Interviewer: The target is a serine aminopeptidase S33 domain-containing protein from Bacteroidota.

Target sequence: MKKMLLATLALLFVTGTSVFAQQNIGLNAEADYPISPADYGLTFEEIHVETPDKKEDNTNLMLFGWHLIPNDKTSRKAMIIAHNGQGNMSYALENAGIFLGMGYHVFMFDYRGYGQSDAFNVSPKFYIYAQFATDLNAMVDYVKKYHTVMTCSIYGYGIGGGLALGVGASNIKTYSVIADAPYITLESIEKTYKEMTGQKIFMPLAYDKAMIEPGNALPVKGDHLRGIMLICGANGDLIKAADVAALANYHKKVTTVYTVPGVNNDMNFESNKDEYYKQVKSFLDGLD

Starting minibinder: MAKVKMTPEEKKEAEKILKVLEETGPEALLGLYPGKSRIEIQEIVDKILGKYFKVKEQEAAEQ

Structure prediction before any mutation:
């Protein structure tokens, strides 16, 4: 069992009585990588990706990432992994393996303040920072500018799912998006979390709704996307399957919906990894 | 890395921001910073709260 999988299950058991009252939705940034691509025997390169934002010393804020190289190094398809803001990119190495197995160049990265990306003070009181959309957009531009791939797609989960849809719809360099448990709008998360827990989760004041919110992006953008895959647990409480499925109405001809039976969104992948892989593969194979 | 420090004025400002976010929501920040744009306010809030939570982490680690 991978360290991340064991930690997820241990959290559920440790907080058993409080699981009904708690959803881990606040950000959690970790600087250290508990596992690496080398631990999985993967071929990879470290990457440093420039964002357009400036640090206080007037240099560009830089992201750190991993380029995982498929066995067929001449493959012309790329997948960017947008993680959920819980830990860092290393927690998504198993998900990255799915796309490597399908012959994708996989580009993993950390948002600012995560892992070895440039510093940013990430607070567990916040659900998201608008700057994470800037970071993901910089990854799309980087991959298309410096790597000679025909297609650049985004896989995102948790907050990364919402970011993938918003950025993917906004950046015409994006070929397809796979979004696992994406938020619809920040207002809906704030309201639902308050109703569920009695607690306030903080949202940014300034952000481009059409860049960061799938419910505000997809109605007006995304016609360039060749495919959209929407994944949600049937028993999703913070992010409800019906709300995620309704996003398909904006791009019906290219949108696939996969509702994971019998689970909340923390178990979409874990509850049946083989079926998850099969559904994702079927979607991606259909894009050719 | 050098420890992050806050002045008493910055702590008071952070506490005002937190109170507004907790009790009302981000739109109420417009009233806390009259005449500033949403982007200007967001930059102020990110900087001040970033310091505040960093200092709290440092204090917790020293316990």
């Amino acid at each position: 069992m991978k360290k991340m999988l064991l930690a997820t299950l241990a959290l559920l058991f440790v907080t058993g009585t409080s699981v009904f009252a708690q959803q881990n939705i606040g950000l959690n940034a970790e600087a250290d990588y508990p596992i690496s691509p080398a631990d999985y025997g993967l071929t990879f390169e470290e990457i440093h990706v420039e964002t357009p934002d400036k640090k206080e010393d007037n240099t560009n804020l830089m992201l750190f990432g991993w380029h995982l190289i498929p066995n067929d190094k001449t493959s012309r398809k790329a997948m960017i992994i947008a993680h959920n803001g819980q830990g860092n990119m290393s927690y998504a190495l198993e998900n990255a393996g799915i796309f490597l197995g399908m012959g994708y160049h996989v580009f993993m990265f950390d948002y600012r303040g995560y892992g070895q990306s440039d510093a940013f003070n990430v607070s567990p009181k916040f659900y998201i920072y608008a700057q994470f959309a800037t970071d993901l957009n910089a990854m799309v531009d980087y991959v298309k500018k410096y790597h000679t791939v025909m297609t650049c797609s985004i896989y995102g989960y948790g907050i990364g799912g919402g970011l993938a849809l918003g950025v993917g719809a906004s950046n015409i360099k994006t070929y397809s998006v796979i979004a696992d448990a994406p938020y619809i709008t920040l207002e809906s998360i704030e309201k639902t979390y308050k109703e569920m827990t009695g607690q306030k989760i903080f949202m940014p004041l300034a952000y481009d709704k059409a860049m960061i919110e799938p419910g505000n992006a997809l109605p007006v953008k995304g016609d360039h996307l060749r495919g959209i895959m929407l994944i949600c647990g049937a028993n999703g409480d913070l992010i409800k399957a019906a709300d995620v499925a309704a996003l398909a109405n904006y791009h019906k001809k290219v949108t696939t919906v996969y509702t994971v039976p019998g689970v909340n969104n923390d178990m979409n992948f874990e509850s049946n990894k083989d079926e998850y892989y099969k559904q994702v593969k079927s979607f991606l194979d259909g894009l050719d | 890395m050098a420890k992050v420090k806050m002045t008493p004025e910055e702590k008071k400002e952070a506490e005002k921001i937190l109170k507004v976010l907790e009790e009302t929501g981000p739109e109420a920040l417009l009233g806390l910073y009259p005449g500033k744009s949403r982007i200007e306010i967001q930059e102020i809030v990110d900087k001040i709260l970033g310091k505040y939570f960093k200092v709290k982490e440092q204090e917790a680690a020293e316990q």

Designer: Every structure and outcome here is a computed prediction, not a measurement.

Interviewer: What does R38K do? The binder's Arg38, in helix 3, rests against the target's Leu205.

Designer: Predicted binding is essentially unchanged, so the starting design remains the parent. Lysine keeps the contact, probably because either long side chain can lie against leucine.

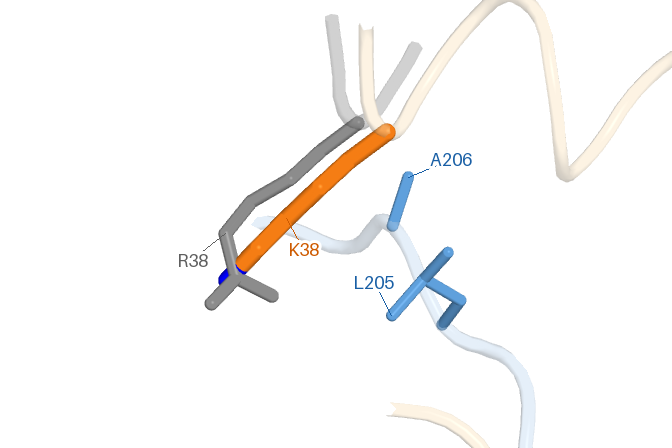
R38K near the target's Leu205 and Ala206, with the old side chain gray, the new one orange and target residues blue. In every panel, a dashed line is a polar contact in that particular model; a bond that most other predictions lack is treated as absent in the text.

Interviewer: Glu27, in binder helix 2, only grazes Leu205. What about E27Q?

Designer: It is predicted to bind worse and is dropped. The variant has no reliable docked position, and that faint original contact doesn't explain why.

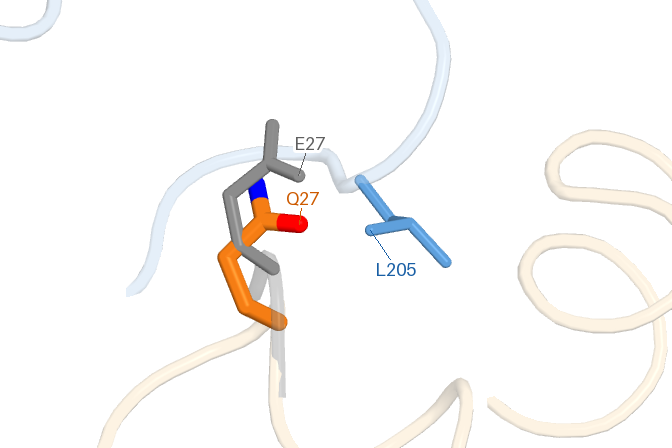
E27Q beside the target's Leu205.

Interviewer: And E27D, which shortens the side chain but keeps its charge?

Designer: The modelled interaction gets weaker, so Glu27 stays. Aspartate still grazes Leu205. The binder's Arg38 gains a hydrogen bond to the Leu205 backbone, while its Gln42 stops packing on target Pro204. Charge alone apparently isn't enough.

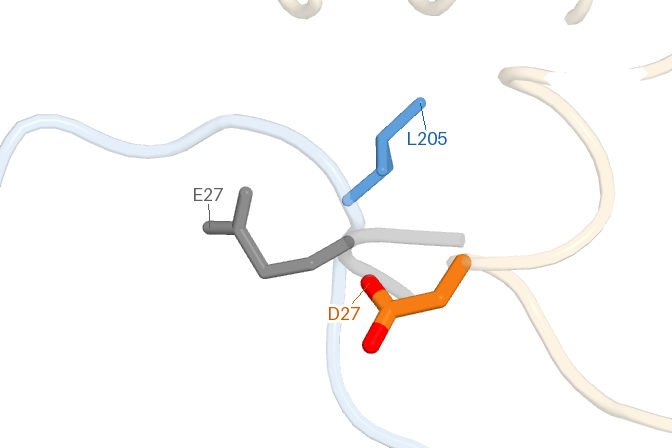
E27D beside the target's Leu205.

Interviewer: Asp46, in binder helix 3, hydrogen-bonds to the target's Gln131. How does D46N fare?

Designer: It is expected to be a weaker binder, with an uncertain placement, so Asp46 stays. Asparagine is similar in size, which suggests the carboxylate matters, perhaps as a better hydrogen-bond acceptor.

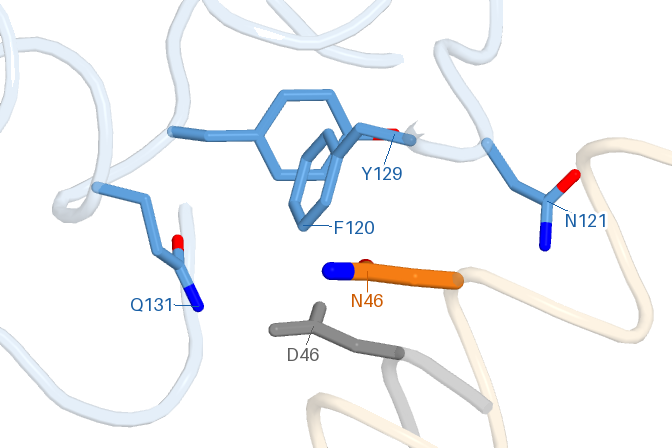
D46N with the target's Phe120, Asn121, Tyr129 and Gln131.

Interviewer: On the same helix, Leu49 packs against target Phe126. What about L49M?

Designer: Predicted binding holds about level, and the parent stands. Methionine only brushes Phe126, while the binder's Glu22 gains contact with target Phe202, possibly compensating.

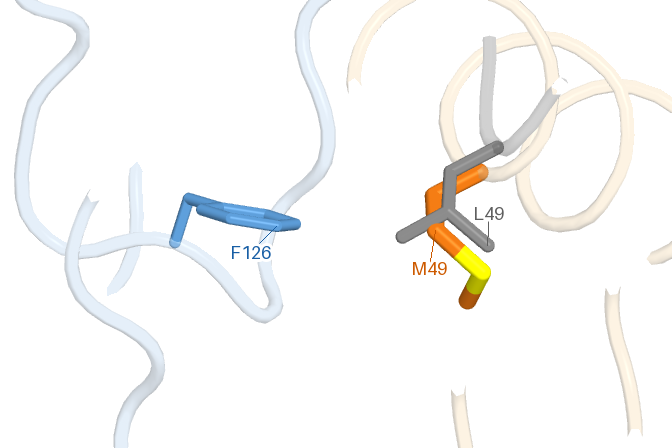
L49M beside the target's Phe126.

Interviewer: P26N replaces a proline in binder helix 2 that lies against Leu205. What happens?

Designer: The modelled interaction is about as strong, so Pro26 stays. Asparagine keeps that contact and hydrogen-bonds to the backbone of target Met203 and Pro204. Binder Glu22 and Gln42 gain packing, but Thr24 loses its backbone hydrogen bond to target Lys200. The changes may cancel.

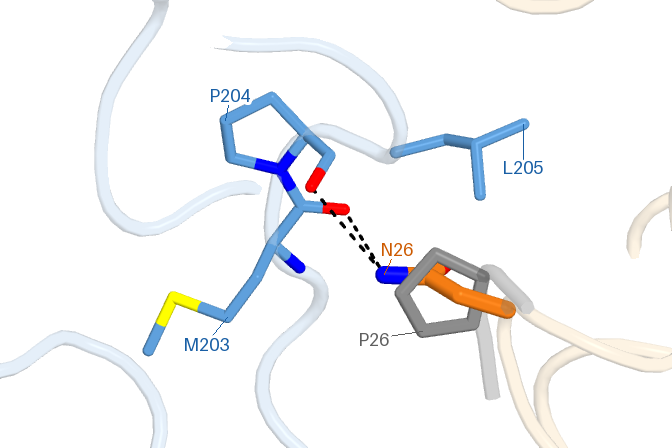
P26N with the target's Met203, Pro204 and Leu205.

Interviewer: Ile39, in binder helix 3, just reaches target Ala206. What does I39Y do?

Designer: It is predicted to improve binding, and this variant becomes the parent. Tyrosine packs against Ala206, its larger ring probably covering surface that isoleucine cannot.

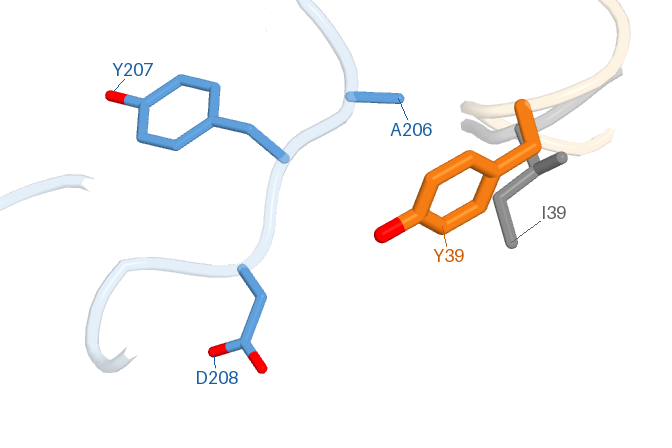
I39Y with the target's Ala206, Tyr207 and Asp208.

Interviewer: Leu30, in binder helix 2, lightly touches Leu205. And L30D?

Designer: It is predicted to bind much worse and is discarded. Aspartate makes no lasting target contact, and the binder's Thr24 loses its bond to Lys200, although Gln42 gains packing on Leu205. Leucine may support the binder's own fold, which a charge could unsettle.

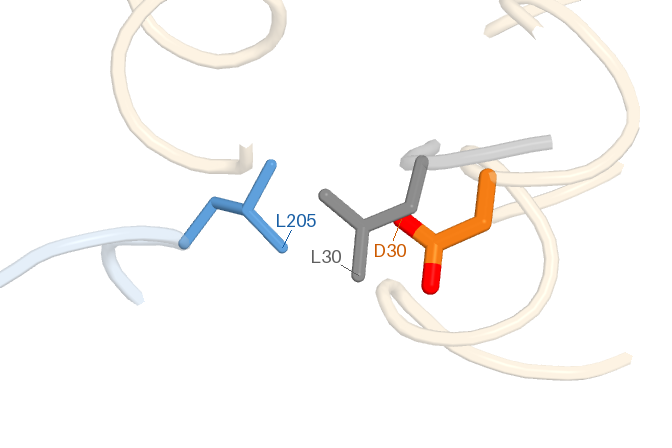
L30D near the target's Leu205.

Interviewer: Leu18, in binder helix 1, sits against target Phe202. What comes of L18E?

Designer: This variant is expected to be a stronger binder and takes over as parent. Glutamate still packs on Phe202 and adds a salt bridge to target Lys125, while binder Glu22 also meets Phe202. The position seems to suit a carbon stem with an acidic tip.

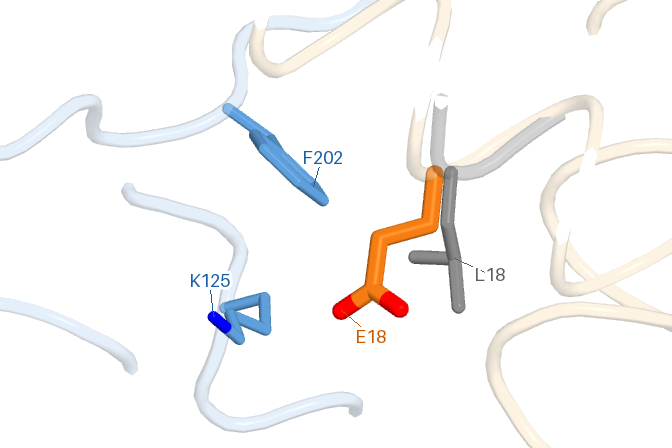
L18E with the target's Lys125 and Phe202.

Interviewer: The binder's nearby Leu21 also packs on Phe202. How about L21W?

Designer: The modelled interaction gets far weaker, so Leu21 stays. Tryptophan touches the target's Phe126, Phe202 and Met203, but binder Glu18 loses its packing on Phe202, and Pro26 comes off Leu205. The bulky ring probably displaces its neighbours.

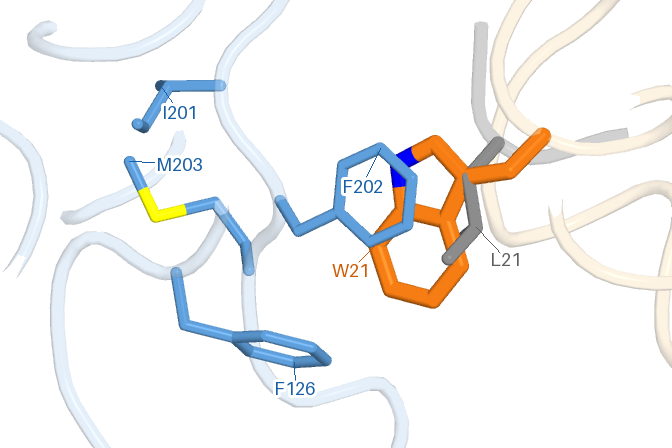
L21W with the target's Phe126, Ile201, Phe202 and Met203.

Interviewer: In this parent, Asp46 packs on target Tyr129 as well as bonding to Gln131. What does D46W do?

Designer: It is predicted to impair binding severely and isn't kept. Tryptophan only skims both residues, the hydrogen bond disappears, and binder Gln42 loses contact with Pro204. A large ring seems a poor replacement for the carboxylate.

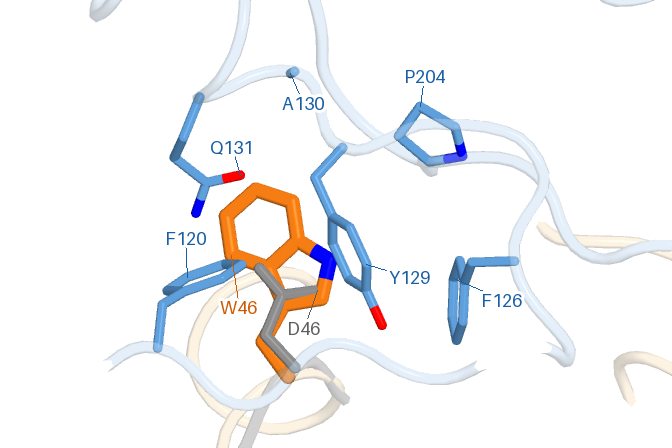
D46W with the target's Phe120, Phe126, Tyr129, Ala130, Gln131 and Pro204.

Interviewer: Gln42, in binder helix 3, packs on target Pro204 and Ala206 and hydrogen-bonds to the backbone of Leu205 and Ala206. What about Q42Y?

Designer: It is expected to be a much weaker binder, so Gln42 stays. No dependable binding position emerges. Glutamine's amide can both donate and accept hydrogen bonds along a backbone, an arrangement tyrosine probably cannot reproduce.

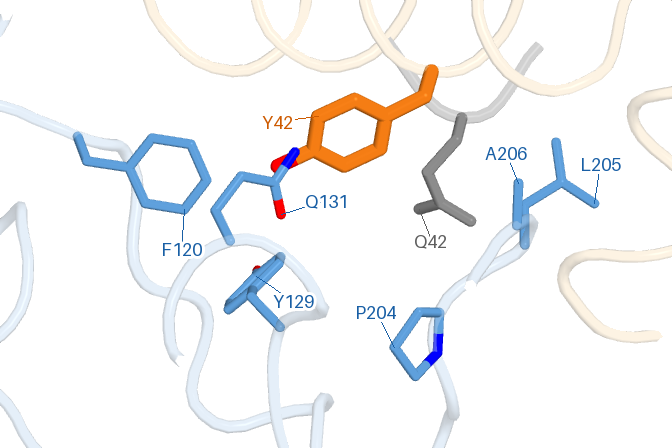
Q42Y with the target's Phe120, Tyr129, Gln131, Pro204, Leu205 and Ala206.

Interviewer: Back at the binder's Asp46, against Tyr129 and Gln131, how does D46M fare?

Designer: It is predicted to bind far worse, and the parent stands. Methionine packs on the target's Phe120, Tyr129 and Gln131 but lacks the hydrogen bond. Together with asparagine and tryptophan, this suggests that neither a neutral amide nor hydrophobic packing replaces the acid.

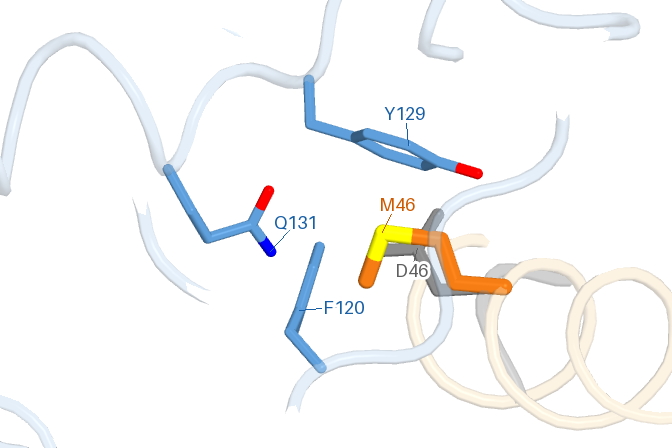
D46M with the target's Phe120, Tyr129 and Gln131.

Interviewer: Ile41, in binder helix 3, rests on Leu205. And I41W?

Designer: The modelled interaction weakens sharply, so Ile41 stays. The variant cannot be placed with confidence. Several binder side chains surround Leu205, perhaps leaving no room for tryptophan.

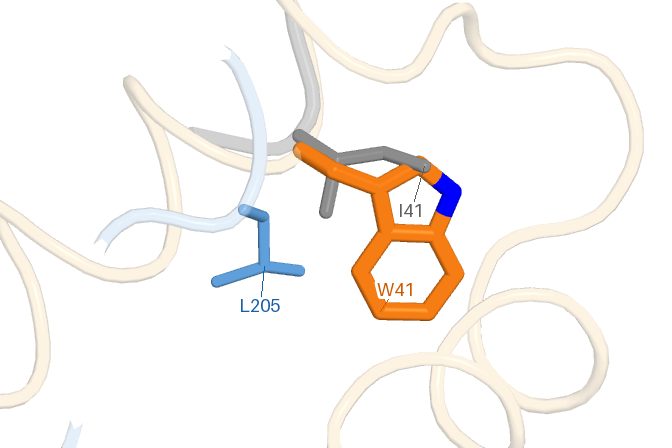
I41W beside the target's Leu205.

Interviewer: Phe53, further along that helix, packs on the target's Ser123, Pro124 and Lys125. What does F53A do?

Designer: It is predicted to bind far better and becomes the parent. Alanine retains only the Ser123 contact. The lost contacts don't explain the gain, though removing the ring may let the helix settle more comfortably against this loop.

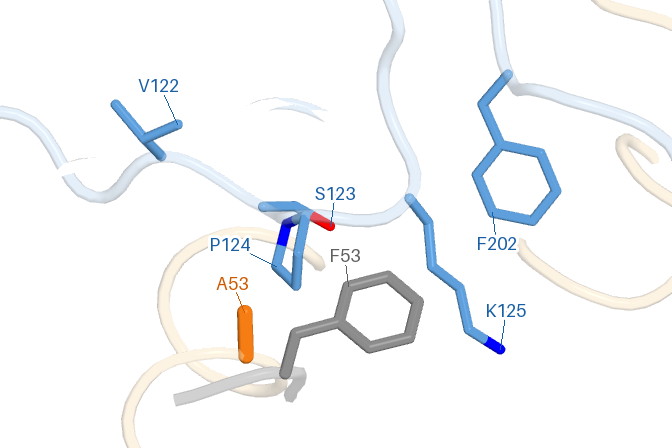
F53A with the target's Val122, Ser123, Pro124, Lys125 and Phe202.

Interviewer: The binder's Leu49 now touches both Phe126 and Phe202. What about L49V?

Designer: Predicted binding hardly changes, so Leu49 stays. Valine keeps only Phe126. Binder Val45 also gains contact with that ring, while Leu29 leaves Leu205. As with methionine, the site seems to tolerate another moderately sized hydrophobic residue.

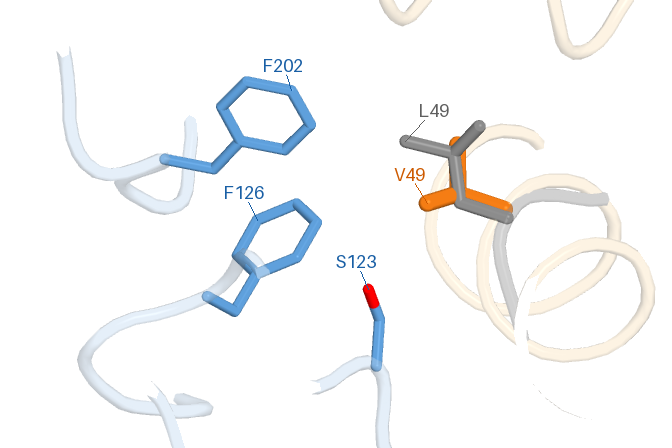
L49V with the target's Ser123, Phe126 and Phe202.

Interviewer: Which design comes out best overall?

Designer: The one carrying L18E, I39Y and F53A. It is predicted to bind far better than the starting design, with a confidently modelled interface.

Final sequence: MAKVKMTPEEKKEAEKIEKVLEETGPEALLGLYPGKSRYEIQEIVDKILGKYAKVKEQEAAEQ

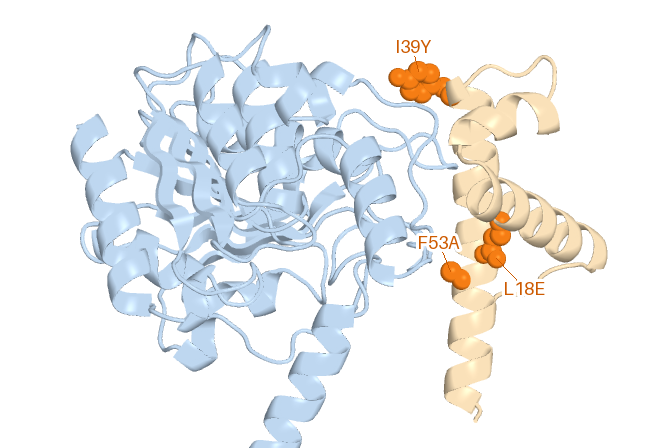
The final complex, with the target pale blue, the binder pale orange and the side chains that differ from the start as orange spheres.

Interviewer: So what does this target want from a binder?

Designer: The predictions favor snug packing around two hydrophobic loop patches. Target Leu205 is surrounded by binder residues including Pro26, Leu29, Arg38 and Ile41, with an aromatic Tyr39 on neighbouring Ala206. Target Phe202 meets the binder's Leu21 and Leu49, and Leu49 also covers Phe126.

They also favor precise polar partners on the binder: Gln42 for the backbone of Leu205 and Ala206, Asp46 for Gln131, and glutamate at 18 for Lys125. In the final model, binder Glu22 also pairs with Lys125, and Lys47 with target Glu56, though neither is tested by substitution.

Binder position 53 fares better small, while 26, 38 and 49 allow some variation. The predictions argue against tryptophan at 21 or 41, aspartate at 30, and replacing Glu27, Gln42 or Asp46, even where the new side chain touches more of the target.